# Side-chain requirements of a minibinder against a PIN family toxin

A lysine projected from one helix of the target, beside a hydrophobic patch of leucines and isoleucines that was flanked on its other side by glutamates. This site belonged to a putative PIN family toxin from a toxin-antitoxin system of Euryarchaeota, and an 85-residue minibinder was varied against it. All structures and outcomes were computed predictions, and real binding may differ.

Target sequence: MRIFIDANILISGIVFEGNEREFLKKSISKEIQLVSSEDAINEVSKIIEMKFPEFINLYYELLTILDIEIISRKKYKNRIKDYTMIRDKNDRHILASAAEGKCGYIATGDKDLLVLIEYENIKIVNVRSLMKSLNI

Starting binder: QNLIIEDGIAILGGTFFDKNGKEISASPQFEANKKEVLEVAFDIYFEKEALAQRPATEEEVKEFFAKAKKRLEEKLKEVEEKEAQ

The two are predicted to dock like this:
């Protein structure tokens, strides 16, 4: 099962206790392939370095065990303009990259994405609802 | 890809080694089950970070790593026992 995670899911899981951290942990032992984009991972690195530098070593350690597949920007950049249903242009890469990565789910807290519910057979869900539906 | 190397257990590039440096996993069933050990490593990474963010004595640090090693060894033994069944 291929599940796209945005930057905020990864940051929240590293920095705070909660559903995001539990989801990341459970993804290791379940039939889950975490997927993200080059844009999302660059954002995570930037925010951790700038706002949460005490977590930088933990961030790198977690990257070694989470096995996140990172979709290269080259593969989706030309599709970004097609996702005009997303009001914030800076979040259009999420749908473009998830489609390129053949994801069945997008796990996000972004209300502009969640309101879509589903796009081209990609289910857009919050982490709590996703964990409940996966019984994890 | 480097993982936690503890006294007696090392995880290097997704391969598990015992305290003598011998490779532990060779079966598809063990490879599928080693992810449970990585789930324990996930918890240990967060506990290590919490310890690093507070003043701790040398004894507290030593005790943390001894406990972490025991947790990993116990989980790995569980995985090996599942494989043998």
């Amino acid at each position: 099962m291929r599940i796209f995670i945005d930057a905020n899911i990864l940051i929240s899981g590293i920095v705070f206790e909660g559903n995001e951290r539990e989801f990341l942990k459970k993804s290791i032992s379940k039939e889950i392939q975490l997927v993200s984009s080059e844009d999302a991972i660059n954002e995570v690195s930037k925010i951790i370095e700038m706002k949460f530098p005490e977590f930088i070593n933990l961030y790198y350690e977690l990257l070694t065990i989470l096995d996140i597949e990172i979709i290269s920007r080259k593969k989706y950049k030309n599709r970004i303009k097609d996702y005009t249903m997303i009001r914030d242009k800076n979040d259009r890469h999420i749908l473009a990259s998830a489609a390129e990565g053949k994801c069945g789910y997008i796990a996000t807290g972004d209300k502009d994405l969640l309101v879509l519910i589903e796009y081209e057979n990609i289910k857009i869900v919050n982490v709590r609802s996703l964990m409940k539906s996966l019984n994890i | 890809q480097n993982l936690i190397i503890e006294d007696g257990i090392a995880i290097l590039g997704g391969t598990f080694f015992d305290k003598n440096g011998k490779e532990i996993s060779a079966s598809p069933q063990f490879e599928a089950n080693k992810k449970e050990v990585l789930e324990v490593a996930f918890d240990i990474y967060f506990e290590k970070e919490a310890l690093a963010q507070r003043p701790a004595t040398e004894e507290e640090v030593k005790e943390f790593f001894a406990k972490a090693k025991k947790r990993l060894e116990e989980k790995l033994k569980e995985v090996e026992e599942k494989e043998a069944q």

The binder initially met the target through its first helix, between K35 and E49. Each variant was made from, and compared with, the best design so far, and its mutations were carried forward only if it ranked higher.

## 1. D43A

Binder D43, in the first helix, formed a salt bridge with target K25. Replacing it with alanine greatly reduced predicted binding, and the binder could no longer be placed reliably on the target. A methyl group can neither balance a charge nor accept a hydrogen bond, so the lysine probably lost a needed polar partner.

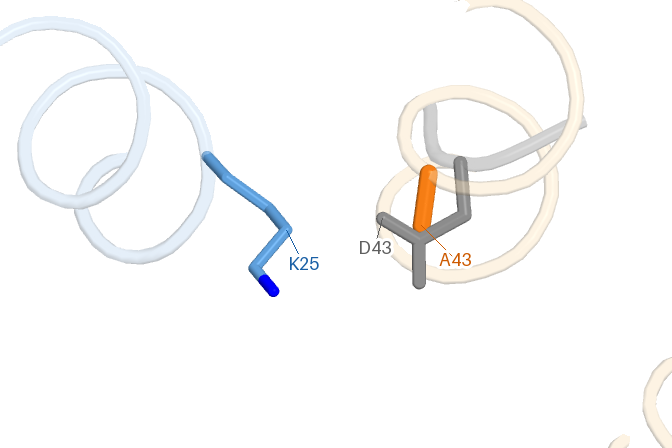
D43A beside target K25, with the old side chain in gray, the new one in orange and the target in blue. These views use one predicted model apiece and draw its polar contacts as dashes; the description keeps to bonds found in a majority of the models.

## 2. E49H

Further along the helix, binder E49 lay against target F55 and L58. The histidine variant ranked higher and became the best design so far. H49 kept both contacts and added target E54, while binder E39 gained a salt bridge to target K26. Removing a negative charge near E54 and two hydrophobic side chains was the likely benefit.

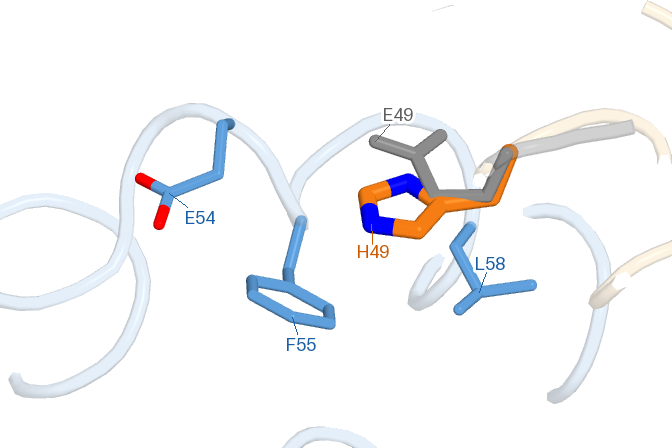
E49H with target E54, F55 and L58.

## 3. D43K and H49L

Lysine replaced binder D43, the partner of target K25, and leucine replaced H49, which touched target E54, F55 and L58. This variant came out far behind in the prediction, without a dependable binding position. Repulsion between the two lysines was a plausible cause, although the effect of H49L could not be separated.

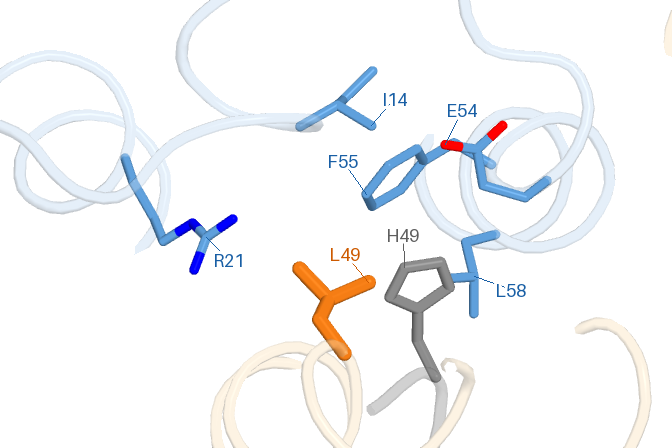
H49L with target I14, R21, E54, F55 and L58.

## 4. F42D

Binder F42 sat mid-interface, among target L24, I28, L62, I65 and L66 and against R21 and K25. With aspartate in its place, the design ranked far lower and yielded no trustworthy complex. A short, charged side chain presumably left the hydrophobic patch unfilled and was costly to remove from water.

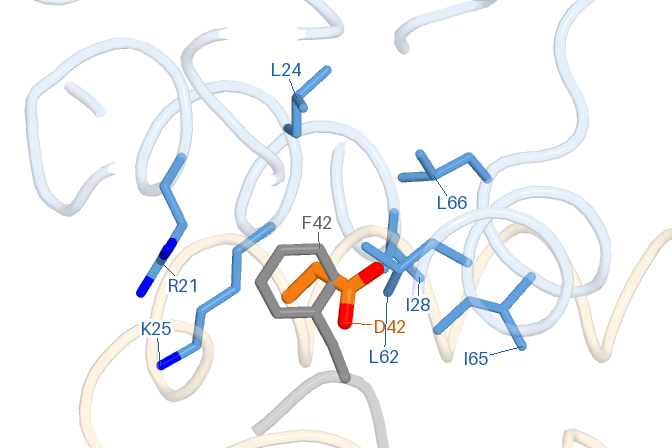
F42D laid onto the earlier pose, among target R21, L24, K25, I28, L62, I65 and L66.

## 5. G13Y and G14Y

Two glycines in the binder's second strand, each grazing target T64, became tyrosines. Predicted binding was essentially unchanged. Y13 found no lasting contact and Y14 only brushed target E61, although binder I5 now met target T64. The rings apparently buried too little surface to matter.

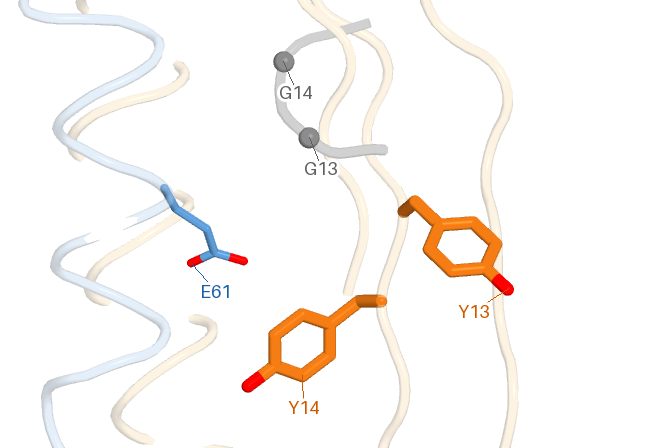
G13Y and G14Y near target E61, with the old binder laid onto the new pose.

## 6. N2G and Y45L

Binder N2, a loop residue without a stable target contact, became glycine, while Y45, resting against target E61 and I65 from the first helix, became leucine. The variant ranked about level. L45 kept those contacts and added target L62, and G2 skimmed target E61 and T64, but binder E39 lost its bridge to target K26. Gains and losses may have cancelled.

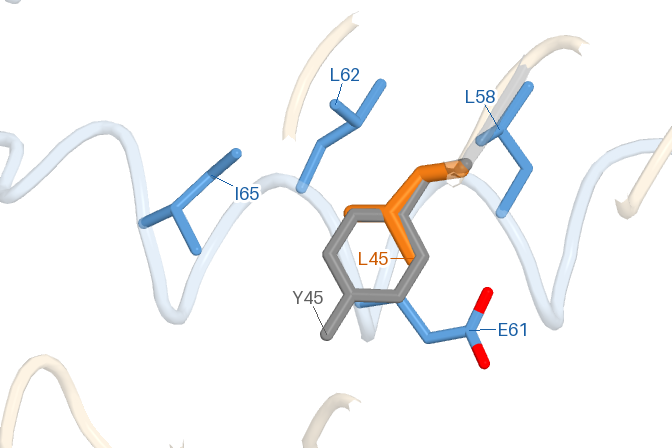
Y45L with target L58, E61, L62 and I65.

## 7. Y45I and H49S

Isoleucine replaced binder Y45, next to target E61 and I65, and serine replaced H49, next to target E54, F55 and L58. The ranking hardly moved. I45 added target L58 and L62, whereas S49 retained only L58. Binder Q1 and L3 picked up contacts, but E39 lost target K25 and K26, and F42 lost target I65. The interface seemed to have been rearranged without net benefit.

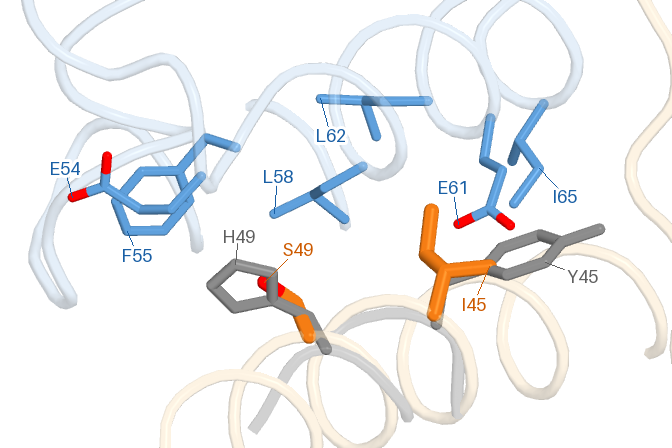
Y45I and H49S with target E54, F55, L58, E61, L62 and I65.

## 8. D7N and P28L

Binder D7, in a loop, became asparagine, and P28, in the third strand, became leucine; neither had touched the target consistently. The pair came out far ahead in the prediction and was carried forward. Both new residues also stayed off the interface, while binder L3 gained target T64 and I65, and F42 lost I65. These contacts did not readily explain so large a gain. An effect on the binder's own fold was possible, but neither mutation could be credited alone.

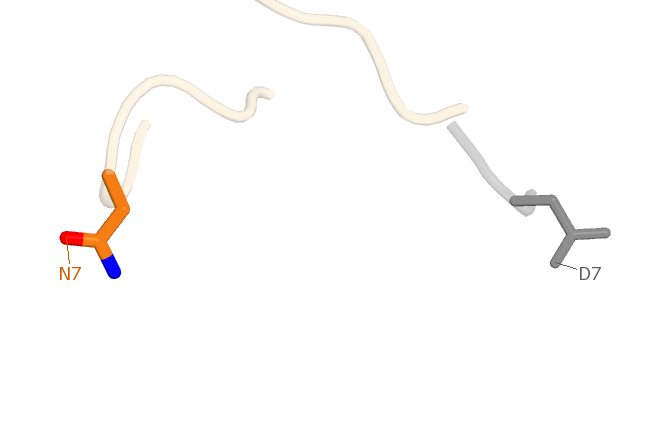
D7N, with the old binder laid onto the new pose and no target residue close enough to draw.

## 9. E58L

In the binder's second helix, E58 had no regular partner on the target and was changed to leucine. Predicted binding stayed about the same. The leucine found no partner either, suggesting that the position lay outside the binding surface.

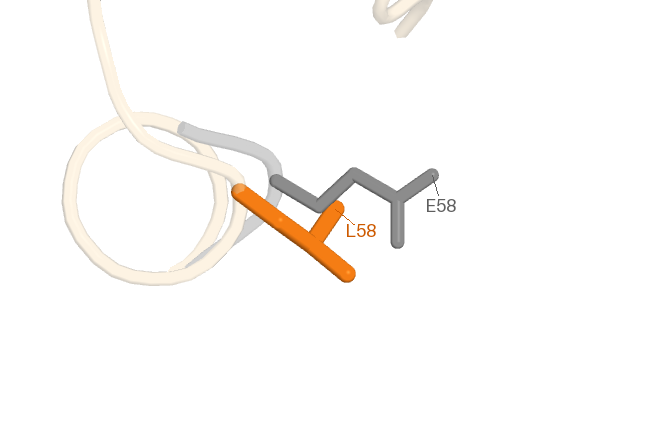
Binder mutation E58L, with no target residue in drawing range.

## 10. F42Y

This mutation added a hydroxyl to binder F42, then in contact with target R21, L24, K25, I28, L62 and L66. The variant ranked much as before. Y42 preserved these contacts and formed a hydrogen bond to the backbone of R21. The aromatic ring appeared to be what mattered, with the new bond perhaps only repaying the cost of burying a polar group.

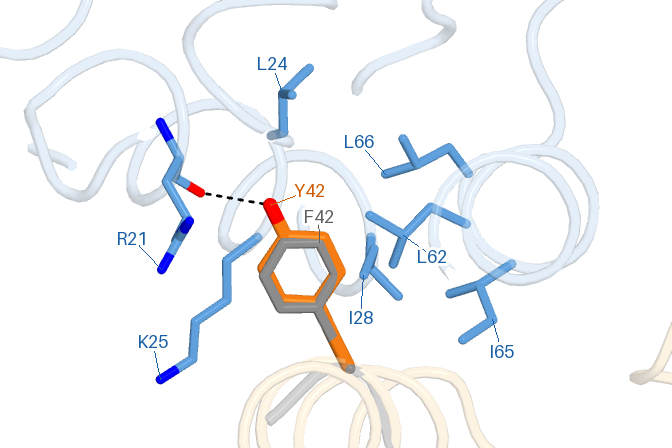
F42Y among target R21, L24, K25, I28, L62, I65 and L66.

## 11. Y45L

Binder Y45, still against target E61 and I65, was changed to leucine on its own. Predicted binding improved, making this the best design so far. L45 added target L62, and binder F42 regained target I65 as binder L3 lost it. A compact aliphatic side chain probably fitted better beside F42. The same mutation had brought no gain in variant 6, nor had isoleucine in variant 7, but both came with a second mutation and preceded D7N and P28L, so the benefit may have depended on context.

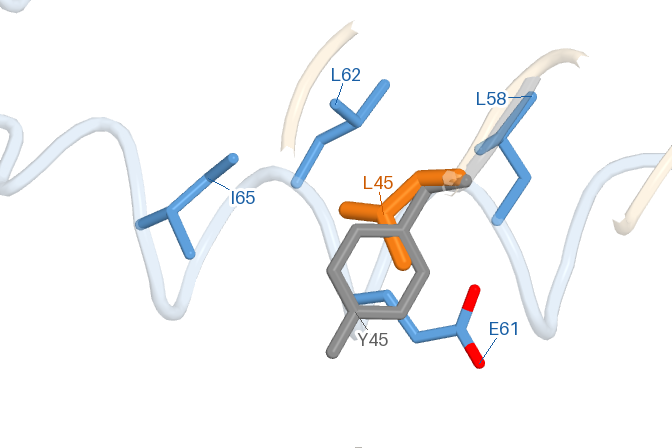
Y45L beside target L58, E61, L62 and I65.

## 12. L38M

Binder L38, one helical turn from F42, touched target I65. Methionine there left the design neither ahead nor behind. M38 held the same contact, and binder L3 again replaced F42 against I65. The two similarly sized hydrophobic side chains seemed interchangeable.

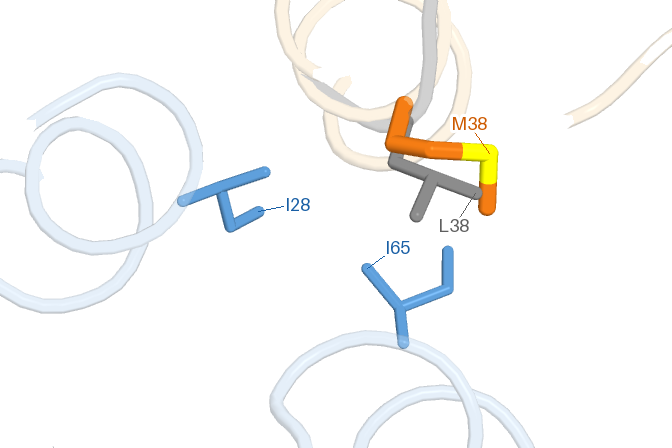
L38M with target I28 and I65.

## 13. H49S

Binder H49, which lay against target E54, F55 and L58, was shortened to serine. No appreciable change in predicted binding followed. S49 kept only L58, binder Q53 reached E54, and binder L45 lost target L62. This tolerance suggested that E49H had helped mainly by removing the glutamate, with the histidine ring adding little.

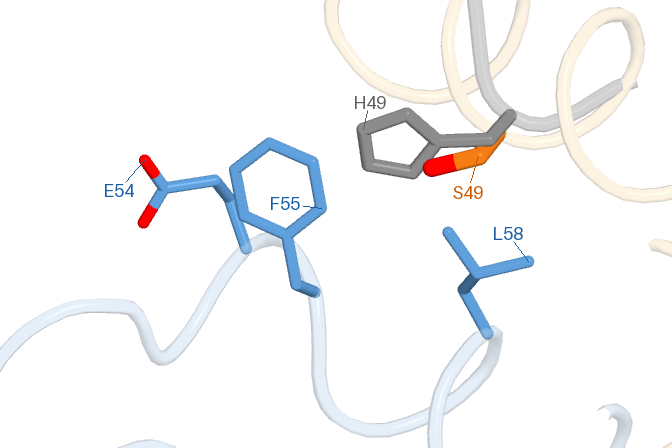
H49S with target E54, F55 and L58.

## 14. A66S

Serine replaced binder A66, a second-helix residue that made no persistent contact with the target. The two designs ranked alike. S66 also remained clear of the target, and the small added hydroxyl probably disturbed little.

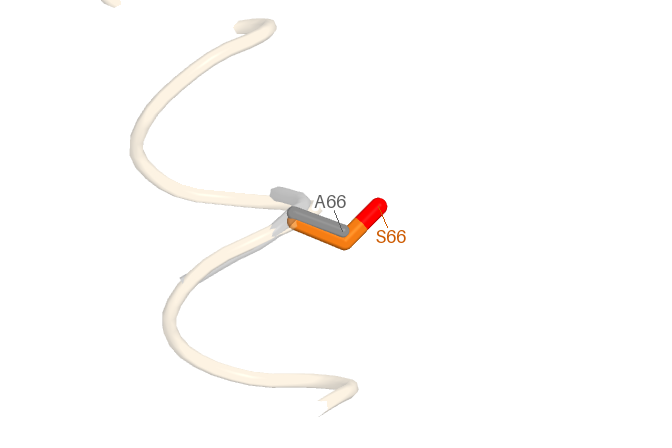
A66S, with no target residue near enough to show.

## 15. N2E and E39N

Binder N2, lightly touching target N57 and E61, became glutamate. Binder E39, which lay along target K25, formed a salt bridge with K26 and hydrogen-bonded to S29, became asparagine. Predicted binding was sharply reduced, and the binder's placement became uncertain. The shorter, neutral N39 may have failed to reach its partners, or E2 may have repelled target E61; the variant did not distinguish these explanations.

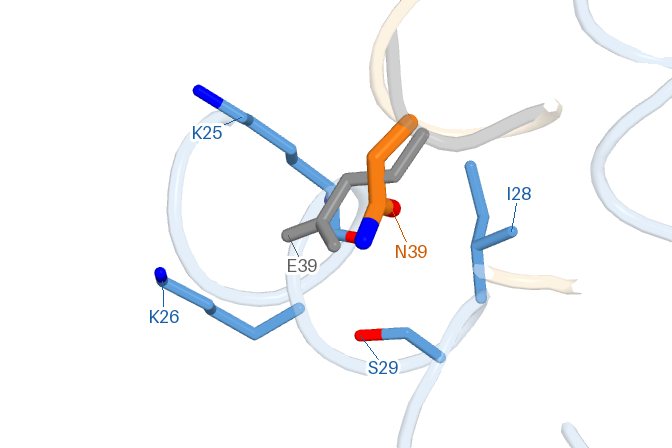
E39N laid onto the earlier pose, with target K25, K26, I28 and S29.

## 16. L12A and D43N

Alanine replaced binder L12, which brushed target E61 from the second strand, and asparagine replaced D43, the salt-bridge partner of target K25. The prediction put this variant roughly level. A12 had no stable contact, while N43 hydrogen-bonded to K25 and packing shifted around target L62 and I65. Set against alanine and lysine at position 43, this suggested that a hydrogen-bond acceptor could suffice without a negative charge.

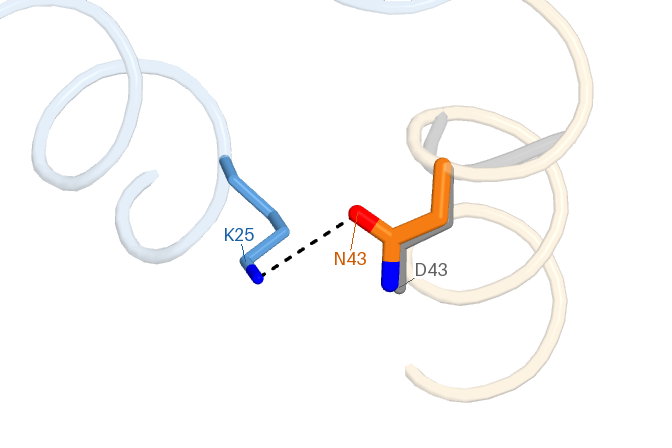
D43N beside target K25.

## 17. I5N and K48S

Binder I5, in the first strand and against target T64, became asparagine, and K48, in the first helix and salt-bridged to target E61, became serine. The variant ranked lower. Neither new residue maintained a target contact, and binder L3 lost E61. The missing strand packing, the missing charge pair or both could have been responsible.

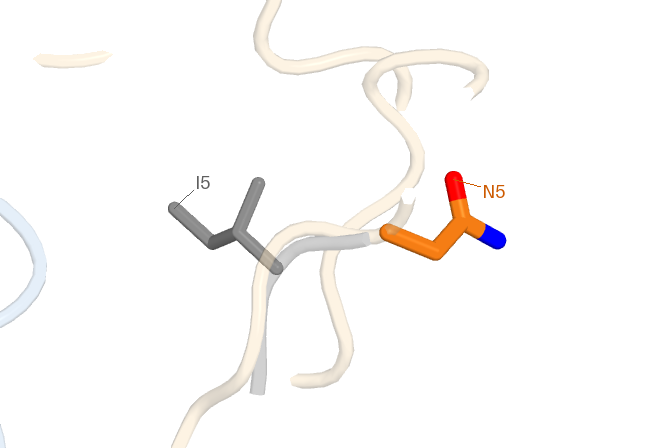
I5N, with the old binder laid onto the new pose and no target residue near enough to draw.

## 18. L45R

Arginine was placed at binder position 45, where leucine had contacted target E61, L62 and I65. It came out behind in the prediction. R45 touched only I65 and formed no salt bridge with E61, while binder I5 lost target T64 and F42 lost I65. The long, charged side chain probably suited this largely hydrophobic position poorly.

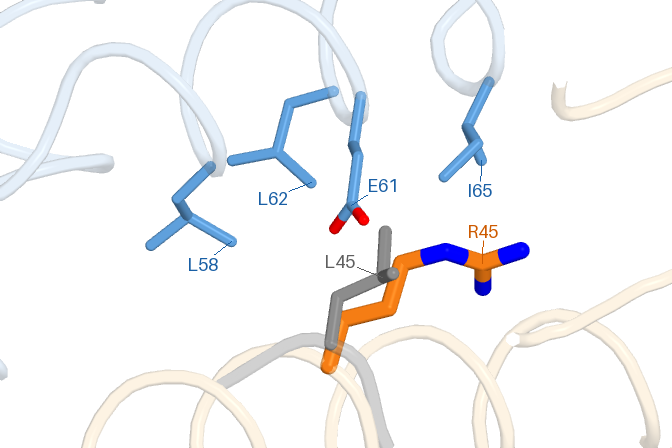
L45R with target L58, E61, L62 and I65.

## The best design and the preferences of the site

Variant 11 was the best design overall. It carried D7N, P28L, Y45L and E49H, ranked far higher than the starting binder and had a confidently predicted interface.

Final binder: QNLIIENGIAILGGTFFDKNGKEISASLQFEANKKEVLEVAFDILFEKHALAQRPATEEEVKEFFAKAKKRLEEKLKEVEEKEAQ

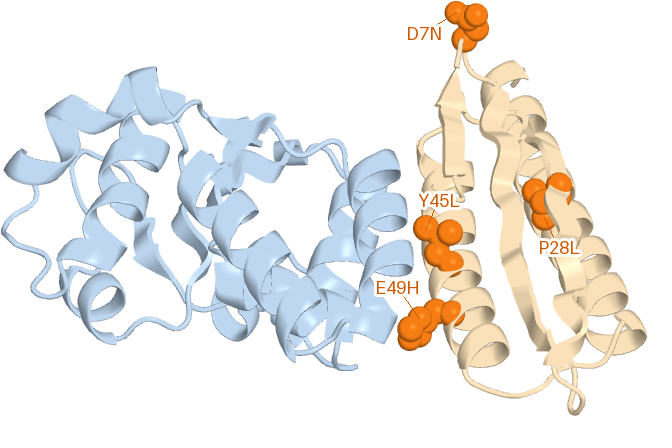
The final complex, with the target in pale blue, the binder in pale orange and side chains that differ from the start as orange spheres.

The predictions favored a binder helix with a hydrophobic center and polar edges. At the center, binder position 42 called for an aromatic ring, phenylalanine or tyrosine, against target L24, I28, L62 and L66. Leucine did best at 45, and either leucine or methionine served at 38. Binder F46 covered target I14, R21, L58 and L62, but was never varied.

At the edges, the predictions favored aspartate or asparagine at binder position 43 to engage target K25, and histidine or serine over glutamate at 49. Binder E39, K48 and I5 appeared worth keeping, although each was changed only alongside another mutation. So did N7 and L28, which helped as a pair from outside the interface. The changes to avoid were aspartate at 42 or arginine at 45, which put charge into the hydrophobic center, and any substitution at 43 that left target K25 without a hydrogen-bond acceptor.